The starting design is an 88-residue minibinder directed at a bacterial KaiB domain-containing protein. All structures and binding outcomes described here come from computation, not measurement.

Target sequence: MTPNATIELRLYKAGNAPNSVRAVANALALCNEHGQTQQCELEIIDVLEYPWRALQDGVLVTPTLLRIRPKPTVRVIGDLSERNTVLVALDMA

Starting design: SELKEEIQNEELAKDPEVGIKFFAEKSDEILNYMKEQGISEEIISKVKKALDEHKELKEAGIYKNVGGLDVAEAPKVLYKILKDIVNQ

Co-folded model of the target and the binder:
Amino acid sequence: MTPNATIELRLYKAGNAPNSVRAVANALALCNEHGQTQQCELEIIDVLEYPWRALQDGVLVTPTLLRIRPKPTVRVIGDLSERNTVLVALDMA
Amino acid sequence: SELKEEIQNEELAKDPEVGIKFFAEKSDEILNYMKEQGISEEIISKVKKALDEHKELKEAGIYKNVGGLDVAEAPKVLYKILKDIVNQ
Repeated sequence: MTPNATIELRLYKAGNAPNSVRAVANALALCNEHGQTQQCELEIIDVLEYPWRALQDGVLVTPTLLRIRPKPTVRVIGDLSERNTVLVALDMA
Repeated sequence: SELKEEIQNEELAKDPEVGIKFFAEKSDEILNYMKEQGISEEIISKVKKALDEHKELKEAGIYKNVGGLDVAEAPKVLYKILKDIVNQ
């Protein structure tokens, strides 16, 4: 069941801002649901605590979800509420 | 420098319209200041991309993506980075 590839996701959020709260919930749900067929790792980073990490990854606007692995890096901007669009963008559909 | 004094204005982080306008209008001055302070070209390039993205989203009517954005928070990130650079 566990494939050789791991999906590595990194979510940049801004404190308790409303869209960031929604994005955290949506990213956790995506990772949990798809972790049944593919290993999914999710790191959640608050840009107000770690602005230099955000800059390093080229993230200014939050919430932003990055797929770090597999390459190439994919960016999905927004609260991740349109689930099928997000899954297609991440190649997880 | 004048930028060093301007960054002391806390409204850049507290008022989204002030912060958004400042970072859109002062991008060249910020980048030149970073060069003058000897900041690496790698970091300058990343800040330039962030400032350019900020301008594009402002001009594009920023809520066209797959969901909502915390627009008010973007200038806070730039503000924290610039204050670190100025205070080093």

The binder meets the target with its fourth and fifth helices and the loop between them. Target residues are always labelled as such below, and all others belong to the binder.

Ile43, Ile81, Asp84 and Ile85 gather around target Trp52, while Lys46 and Val47 rest on target Leu55 in the same target helix. His54, Leu57, Ala74 and Leu78 cover the target loop at Leu60 and Val61. In the binder's loop, Gly68, Leu69 and Asp70 form hydrogen bonds with target Asn19, Ser20, Thr62 and Asp79. Each trial modifies the best design so far, called the incumbent.

## Trial 1: Asp84

With glutamate in place of Asp84, the modelled interface is plausibly less stable. Either acid lies against target Trp52 from helix 5 and hydrogen-bonds to it, so the contacts do not explain the loss. The starting design remains the incumbent.

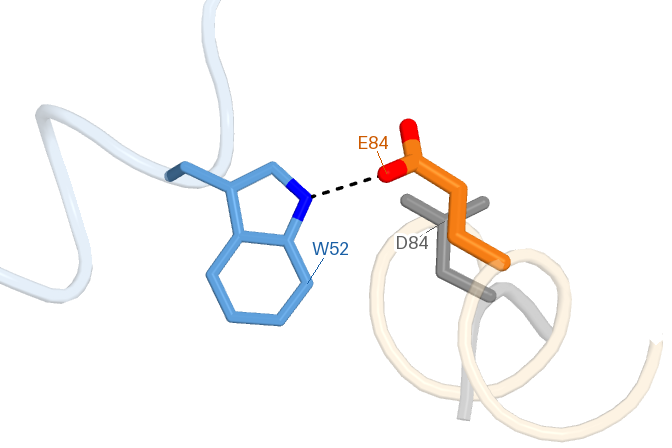
Glutamate in place of Asp84 beside target Trp52, with the old side chain gray, the new one orange and target residues blue. These views use one predicted model apiece and draw its polar contacts as dashes; some don't hold up in repeat predictions, and the text doesn't count them.

## Trial 2: Asp70

Serine in place of Asp70 is predicted to underperform the incumbent. From the loop, aspartate hydrogen-bonds to the backbone and side chains of target Asn19 and Ser20. Serine engages only target Thr62, and the backbone bonds from Gly68 to target Asp79 and from Leu69 to target Asn19 disappear too. A carboxylate suits the exposed amides at the start of a helix, and here it probably helps position the whole loop.

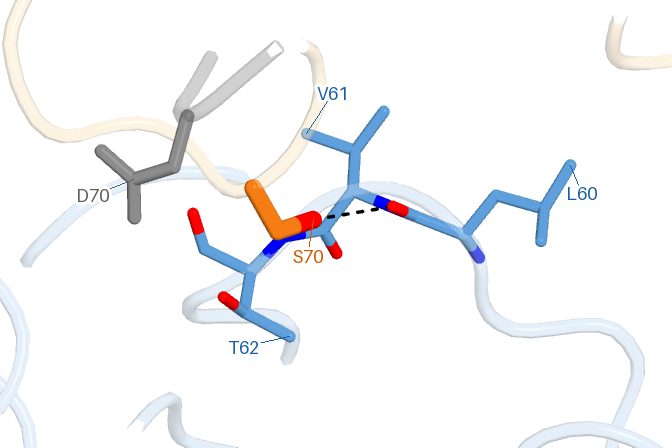
Serine in place of Asp70, with the old binder laid onto the new pose, near target Leu60, Val61 and Thr62.

## Trial 3: Asp84

Modelling serine in place of Asp84 suggests much poorer binding. The variant has no reliable placement on the target, so its contacts are unknown. Since glutamate also falls short, the bond to target Trp52 may depend on the particular reach of aspartate.

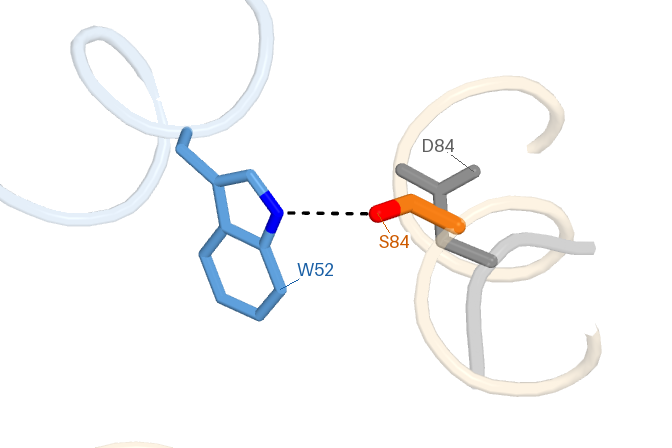
Serine in place of Asp84, shown with target Trp52.

## Trial 4: Ile85

With methionine in place of Ile85, binding is expected to fall sharply relative to the incumbent. Isoleucine sits against target Trp52 near the end of helix 5, whereas the methionine variant cannot be positioned with confidence. A compact side chain may fit beside the ring better than a long, flexible one.

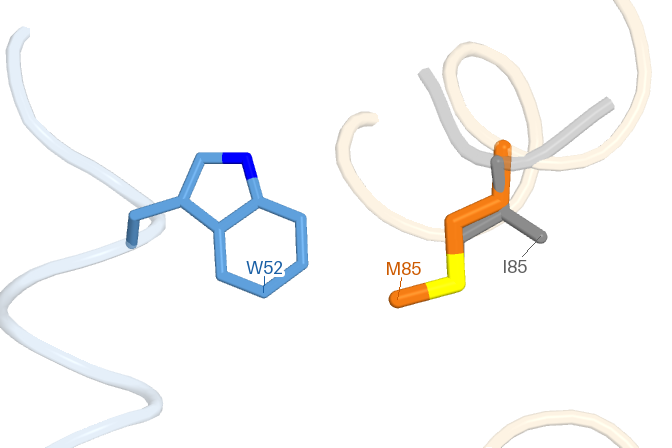
Methionine in place of Ile85, shown with target Trp52.

## Trial 5: Gly68

The mutation is glutamine in place of Gly68, and the computed verdict is strongly destabilizing for binding. Glycine makes a backbone hydrogen bond with target Asp79, but the variant's arrangement is too uncertain to compare. The loop may need a backbone shape or close approach that glycine allows most easily.

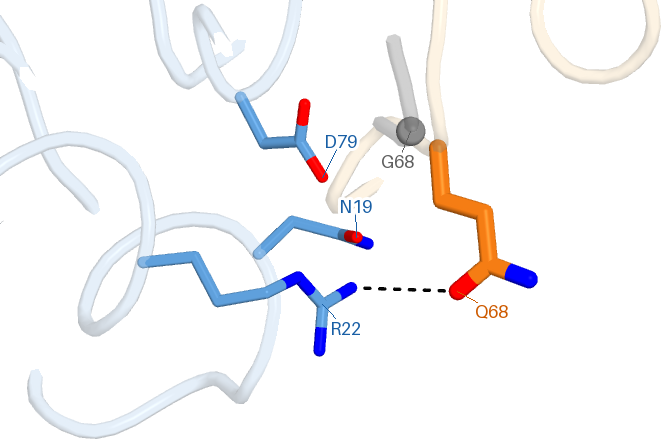
Glutamine in place of Gly68, with target Asn19, Arg22 and Asp79.

## Trial 6: Asn65 and Lys80

One would expect phenylalanine in place of Asn65, together with histidine in place of Lys80, to make binding far weaker. In the incumbent, the loop residue Asn65 has no consistent partner on the target, while Lys80 in helix 5 lies along target Leu48 and Pro51. No dependable complex emerges for the variant, and neither mutation can be singled out.

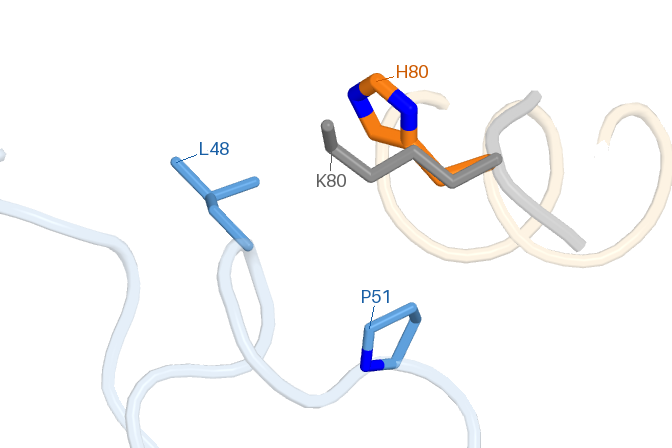
Histidine in place of Lys80, with target Leu48 and Pro51.

## Trial 7: Ile81

With methionine in place of Ile81, the predicted interface is much less stable. Isoleucine reaches from helix 5 to target Pro51, Trp52 and Leu55. Methionine loses the proline, and Lys46 also loses contact with target Leu55. Both side chains are hydrophobic, so the branched shape of isoleucine seems to matter.

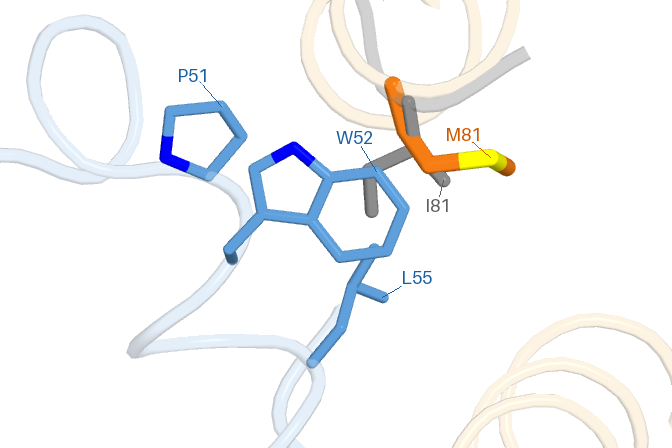
Methionine in place of Ile81, with target Pro51, Trp52 and Leu55.

## Trial 8: Glu73

Lysine in place of Glu73 is predicted to trail the incumbent by a wide margin. Glutamate, early in helix 5, rests on target Ala14 and Ala17, and the variant yields no trustworthy bound structure. Charge reversal is a possible cause, although the original contacts show no salt bridge to the target that would account for it.

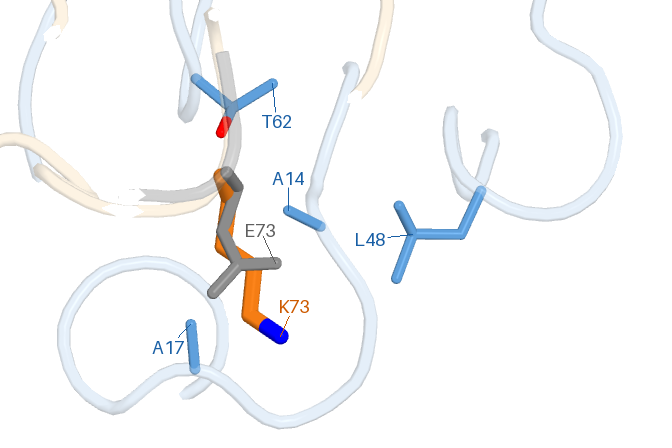
Lysine in place of Glu73, with target Ala14, Ala17, Leu48 and Thr62.

## Trial 9: Glu53 and Ile81

Modelling methionine in place of Glu53 and tyrosine in place of Ile81 suggests poorer binding. In helix 4, methionine settles against target Leu60, which glutamate only grazes. Tyrosine, however, misses target Pro51, as methionine does in trial 7.

Asp70 gains contact with target Thr62 but loses its bond to the backbone of target Asn19. Gly68 gives up its bond to target Asp79, and Leu57 leaves target Val61. Position 81 is a reasonable suspect, though this pairing cannot prove it. The starting design is still the incumbent.

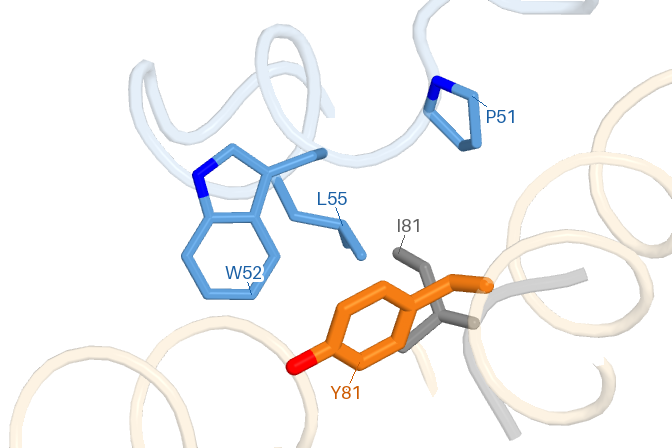
Tyrosine in place of Ile81, with target Pro51, Trp52 and Leu55.

## Trial 10: Glu42 and Lys46

With aspartate in place of Glu42 and leucine in place of Lys46, binding is expected to increase relative to the incumbent. Both sit in helix 4. Position 42 goes from brushing target Gln56 to having no regular contact. Leucine forfeits the lysine's hydrogen bond to the backbone of target Gln56, but still lies against target Leu55 and Gln56 and now reaches target Trp52.

Val47 also meets target Trp52, Ala50 meets target Leu55, and Asp70 closes on target Thr62, while Leu57 and Ala74 part from target Val61 and Leu60 respectively. Better nonpolar packing along the target helix could explain the gain, but neither mutation is tested alone. Both are carried forward in the new incumbent.

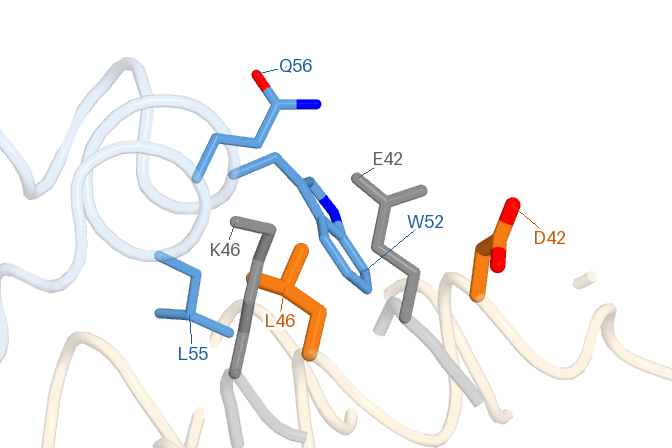
Leucine in place of Lys46 and aspartate in place of Glu42, with target Trp52, Leu55 and Gln56.

## Trial 11: Leu46 and Leu69

The mutations are tryptophan in place of Leu46 and alanine in place of Leu69, and the computed verdict is severely destabilizing for binding. Despite its size, tryptophan loses contact with target Trp52, and neighboring packing shifts. Alanine keeps the loop's backbone bond to target Asn19 but no longer reaches target Ile77, and Asp70 loses a hydrogen bond to target Ser20. Bulk on the helix, a less well supported loop, or both may be responsible.

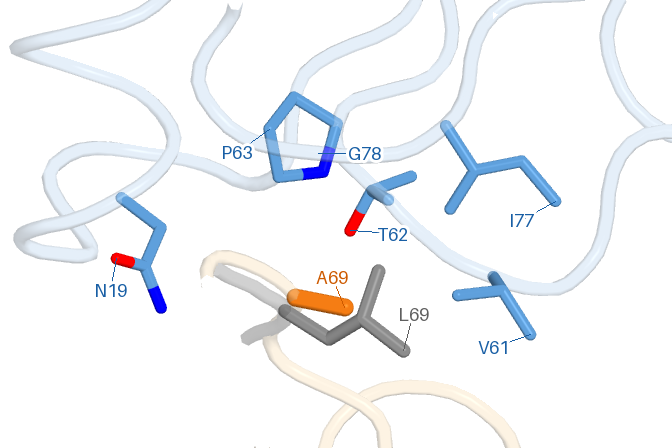
Alanine in place of Leu69, with target Asn19, Val61, Thr62, Pro63, Ile77 and Gly78.

## Trial 12: Glu53

One would expect the variant with phenylalanine in place of Glu53 to bind more tightly than the incumbent. Glutamate here touches target Leu60, whereas the ring spans target Leu60 and Val61. Further along helix 4, Leu46 and Val47 leave target Trp52, and Val47 replaces Ala50 against target Leu55.

Because the mutation stands alone, it earns the credit, probably by covering a hydrophobic patch that a carboxylate suits poorly. Phe53 joins Asp42 and Leu46 in the incumbent.

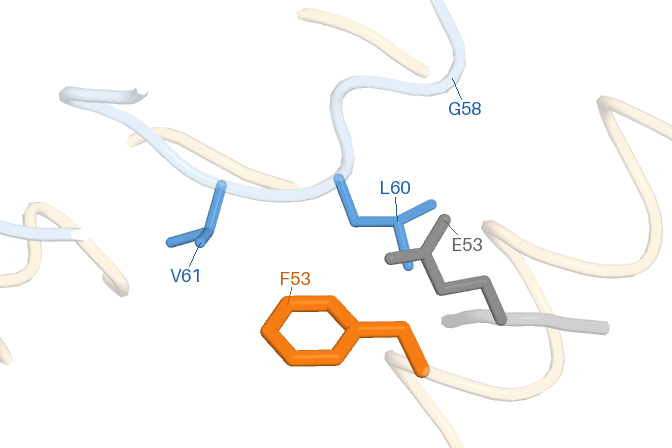
Phenylalanine in place of Glu53, with target Gly58, Leu60 and Val61.

## Trial 13: Leu46 and Lys80

With valine in place of Leu46 and isoleucine in place of Lys80, the modelled interface is plausibly less stable. The shorter valine retains target Leu55 but loses target Gln56. Isoleucine preserves the contacts with target Leu48 and Pro51, although Asp84 stops packing against target Trp52. Thinner coverage of the target helix may be the cost, and either mutation could contribute.

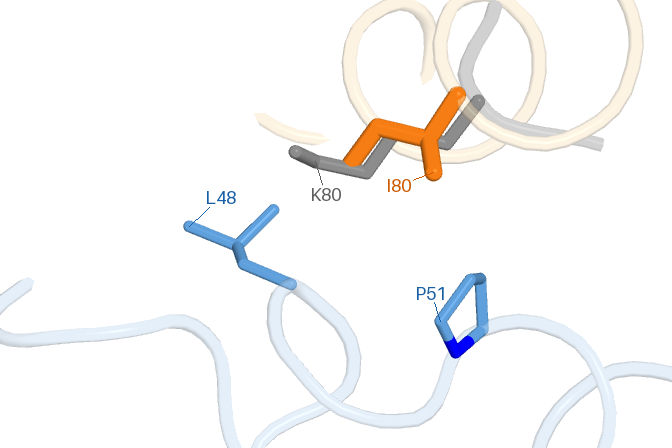
Isoleucine in place of Lys80, with target Leu48 and Pro51.

## Trial 14: Val71

Phenylalanine in place of Val71 is predicted to roughly match the incumbent. At the start of helix 5, the ring makes real contact with target Val61, which valine only skims. Meanwhile, Asp70 loses its packing against target Ala17 and Asn19 and its bond to the latter's backbone. The effects may cancel, and Val71 stays.

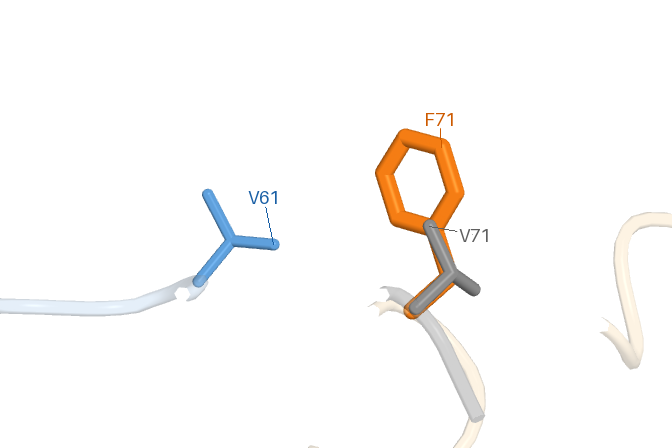
Phenylalanine in place of Val71, shown with target Val61.

## Trial 15: Ile85

Modelling alanine in place of Ile85 suggests poorer binding. Alanine still touches target Trp52, but Val47 loses target Leu55. A methyl group presumably covers less of the tryptophan ring, and taken with the methionine result, this points to a need for both size and shape.

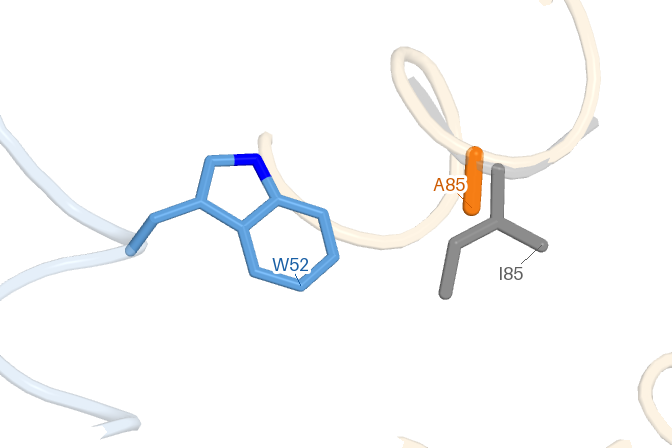
Alanine in place of Ile85, shown with target Trp52.

## Trial 16: Leu69 and Val77

With asparagine in place of Leu69 and phenylalanine in place of Val77, binding is expected to decrease. Asparagine holds on to target Asn19 and Val61 but loses target Ile77. In helix 5, phenylalanine keeps target Val47 and Pro51 and adds target Ala54 and Leu55, so wider contact does not guarantee a gain. Both replacements of Leu69 lose target Ile77, which hints that this nonpolar contact matters, though neither is tested alone.

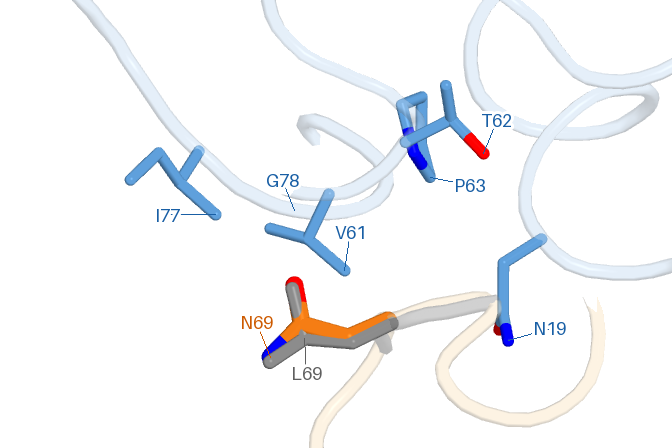
Asparagine in place of Leu69, with target Asn19, Val61, Thr62, Pro63, Ile77 and Gly78.

## Trial 17: Ile43 and Leu46

The mutations are threonine in place of Ile43 and lysine in place of Leu46, and the computed verdict is about neutral for binding. Threonine still lies against target Trp52. Lysine keeps target Leu55 and Gln56 and restores the hydrogen bond to the latter's backbone. This cautions against crediting trial 10 to leucine alone. The incumbent is retained.

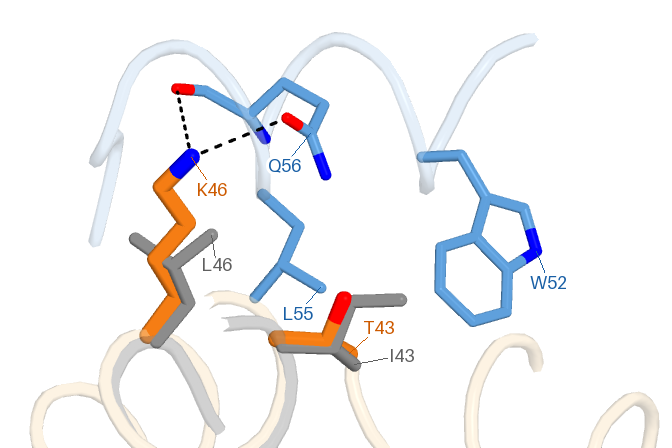
Lysine in place of Leu46 and threonine in place of Ile43, with target Trp52, Leu55 and Gln56.

## The resulting design

The best design is the one from trial 12, with aspartate in place of Glu42, leucine in place of Lys46 and phenylalanine in place of Glu53. It is predicted to be far better than the start, and its interface is modelled with confidence.

Final design: SELKEEIQNEELAKDPEVGIKFFAEKSDEILNYMKEQGISEDIISLVKKALDFHKELKEAGIYKNVGGLDVAEAPKVLYKILKDIVNQ

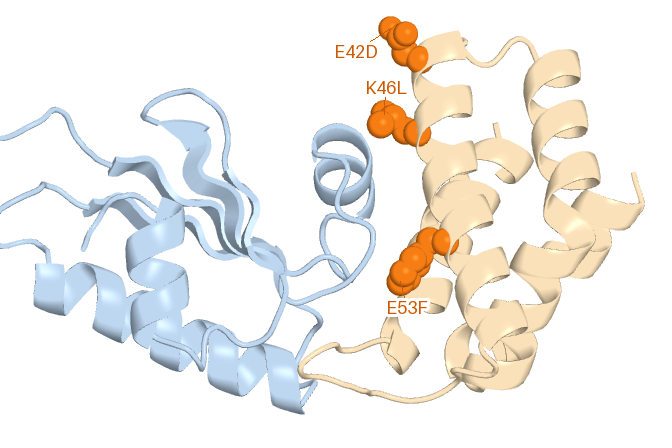
The whole final complex, with the target pale blue, the binder pale orange and the side chains that differ from the start as orange spheres.

## What this target wants

The predictions favor a loop with glycine at 68, aspartate at 70 to bond with target Asn19 and Ser20, and probably leucine at 69 to reach target Ile77. On helix 5, they favor glutamate at 73 and, around target Trp52, isoleucines at 81 and 85 with aspartate at 84. On helix 4, the clearest gain is an aromatic ring at 53 over target Leu60 and Val61. Position 46 appears to accept leucine or lysine against target Leu55 and Gln56.

The predictions argue against serine at 70, glutamine at 68, lysine at 73, a longer or shorter side chain at 84, methionine at 81 or 85, and alanine at 85. Tryptophan or valine at 46, tyrosine at 81 and the replacements tried at 65, 69, 77 and 80 also warrant caution, though the evidence against them comes only from paired mutations.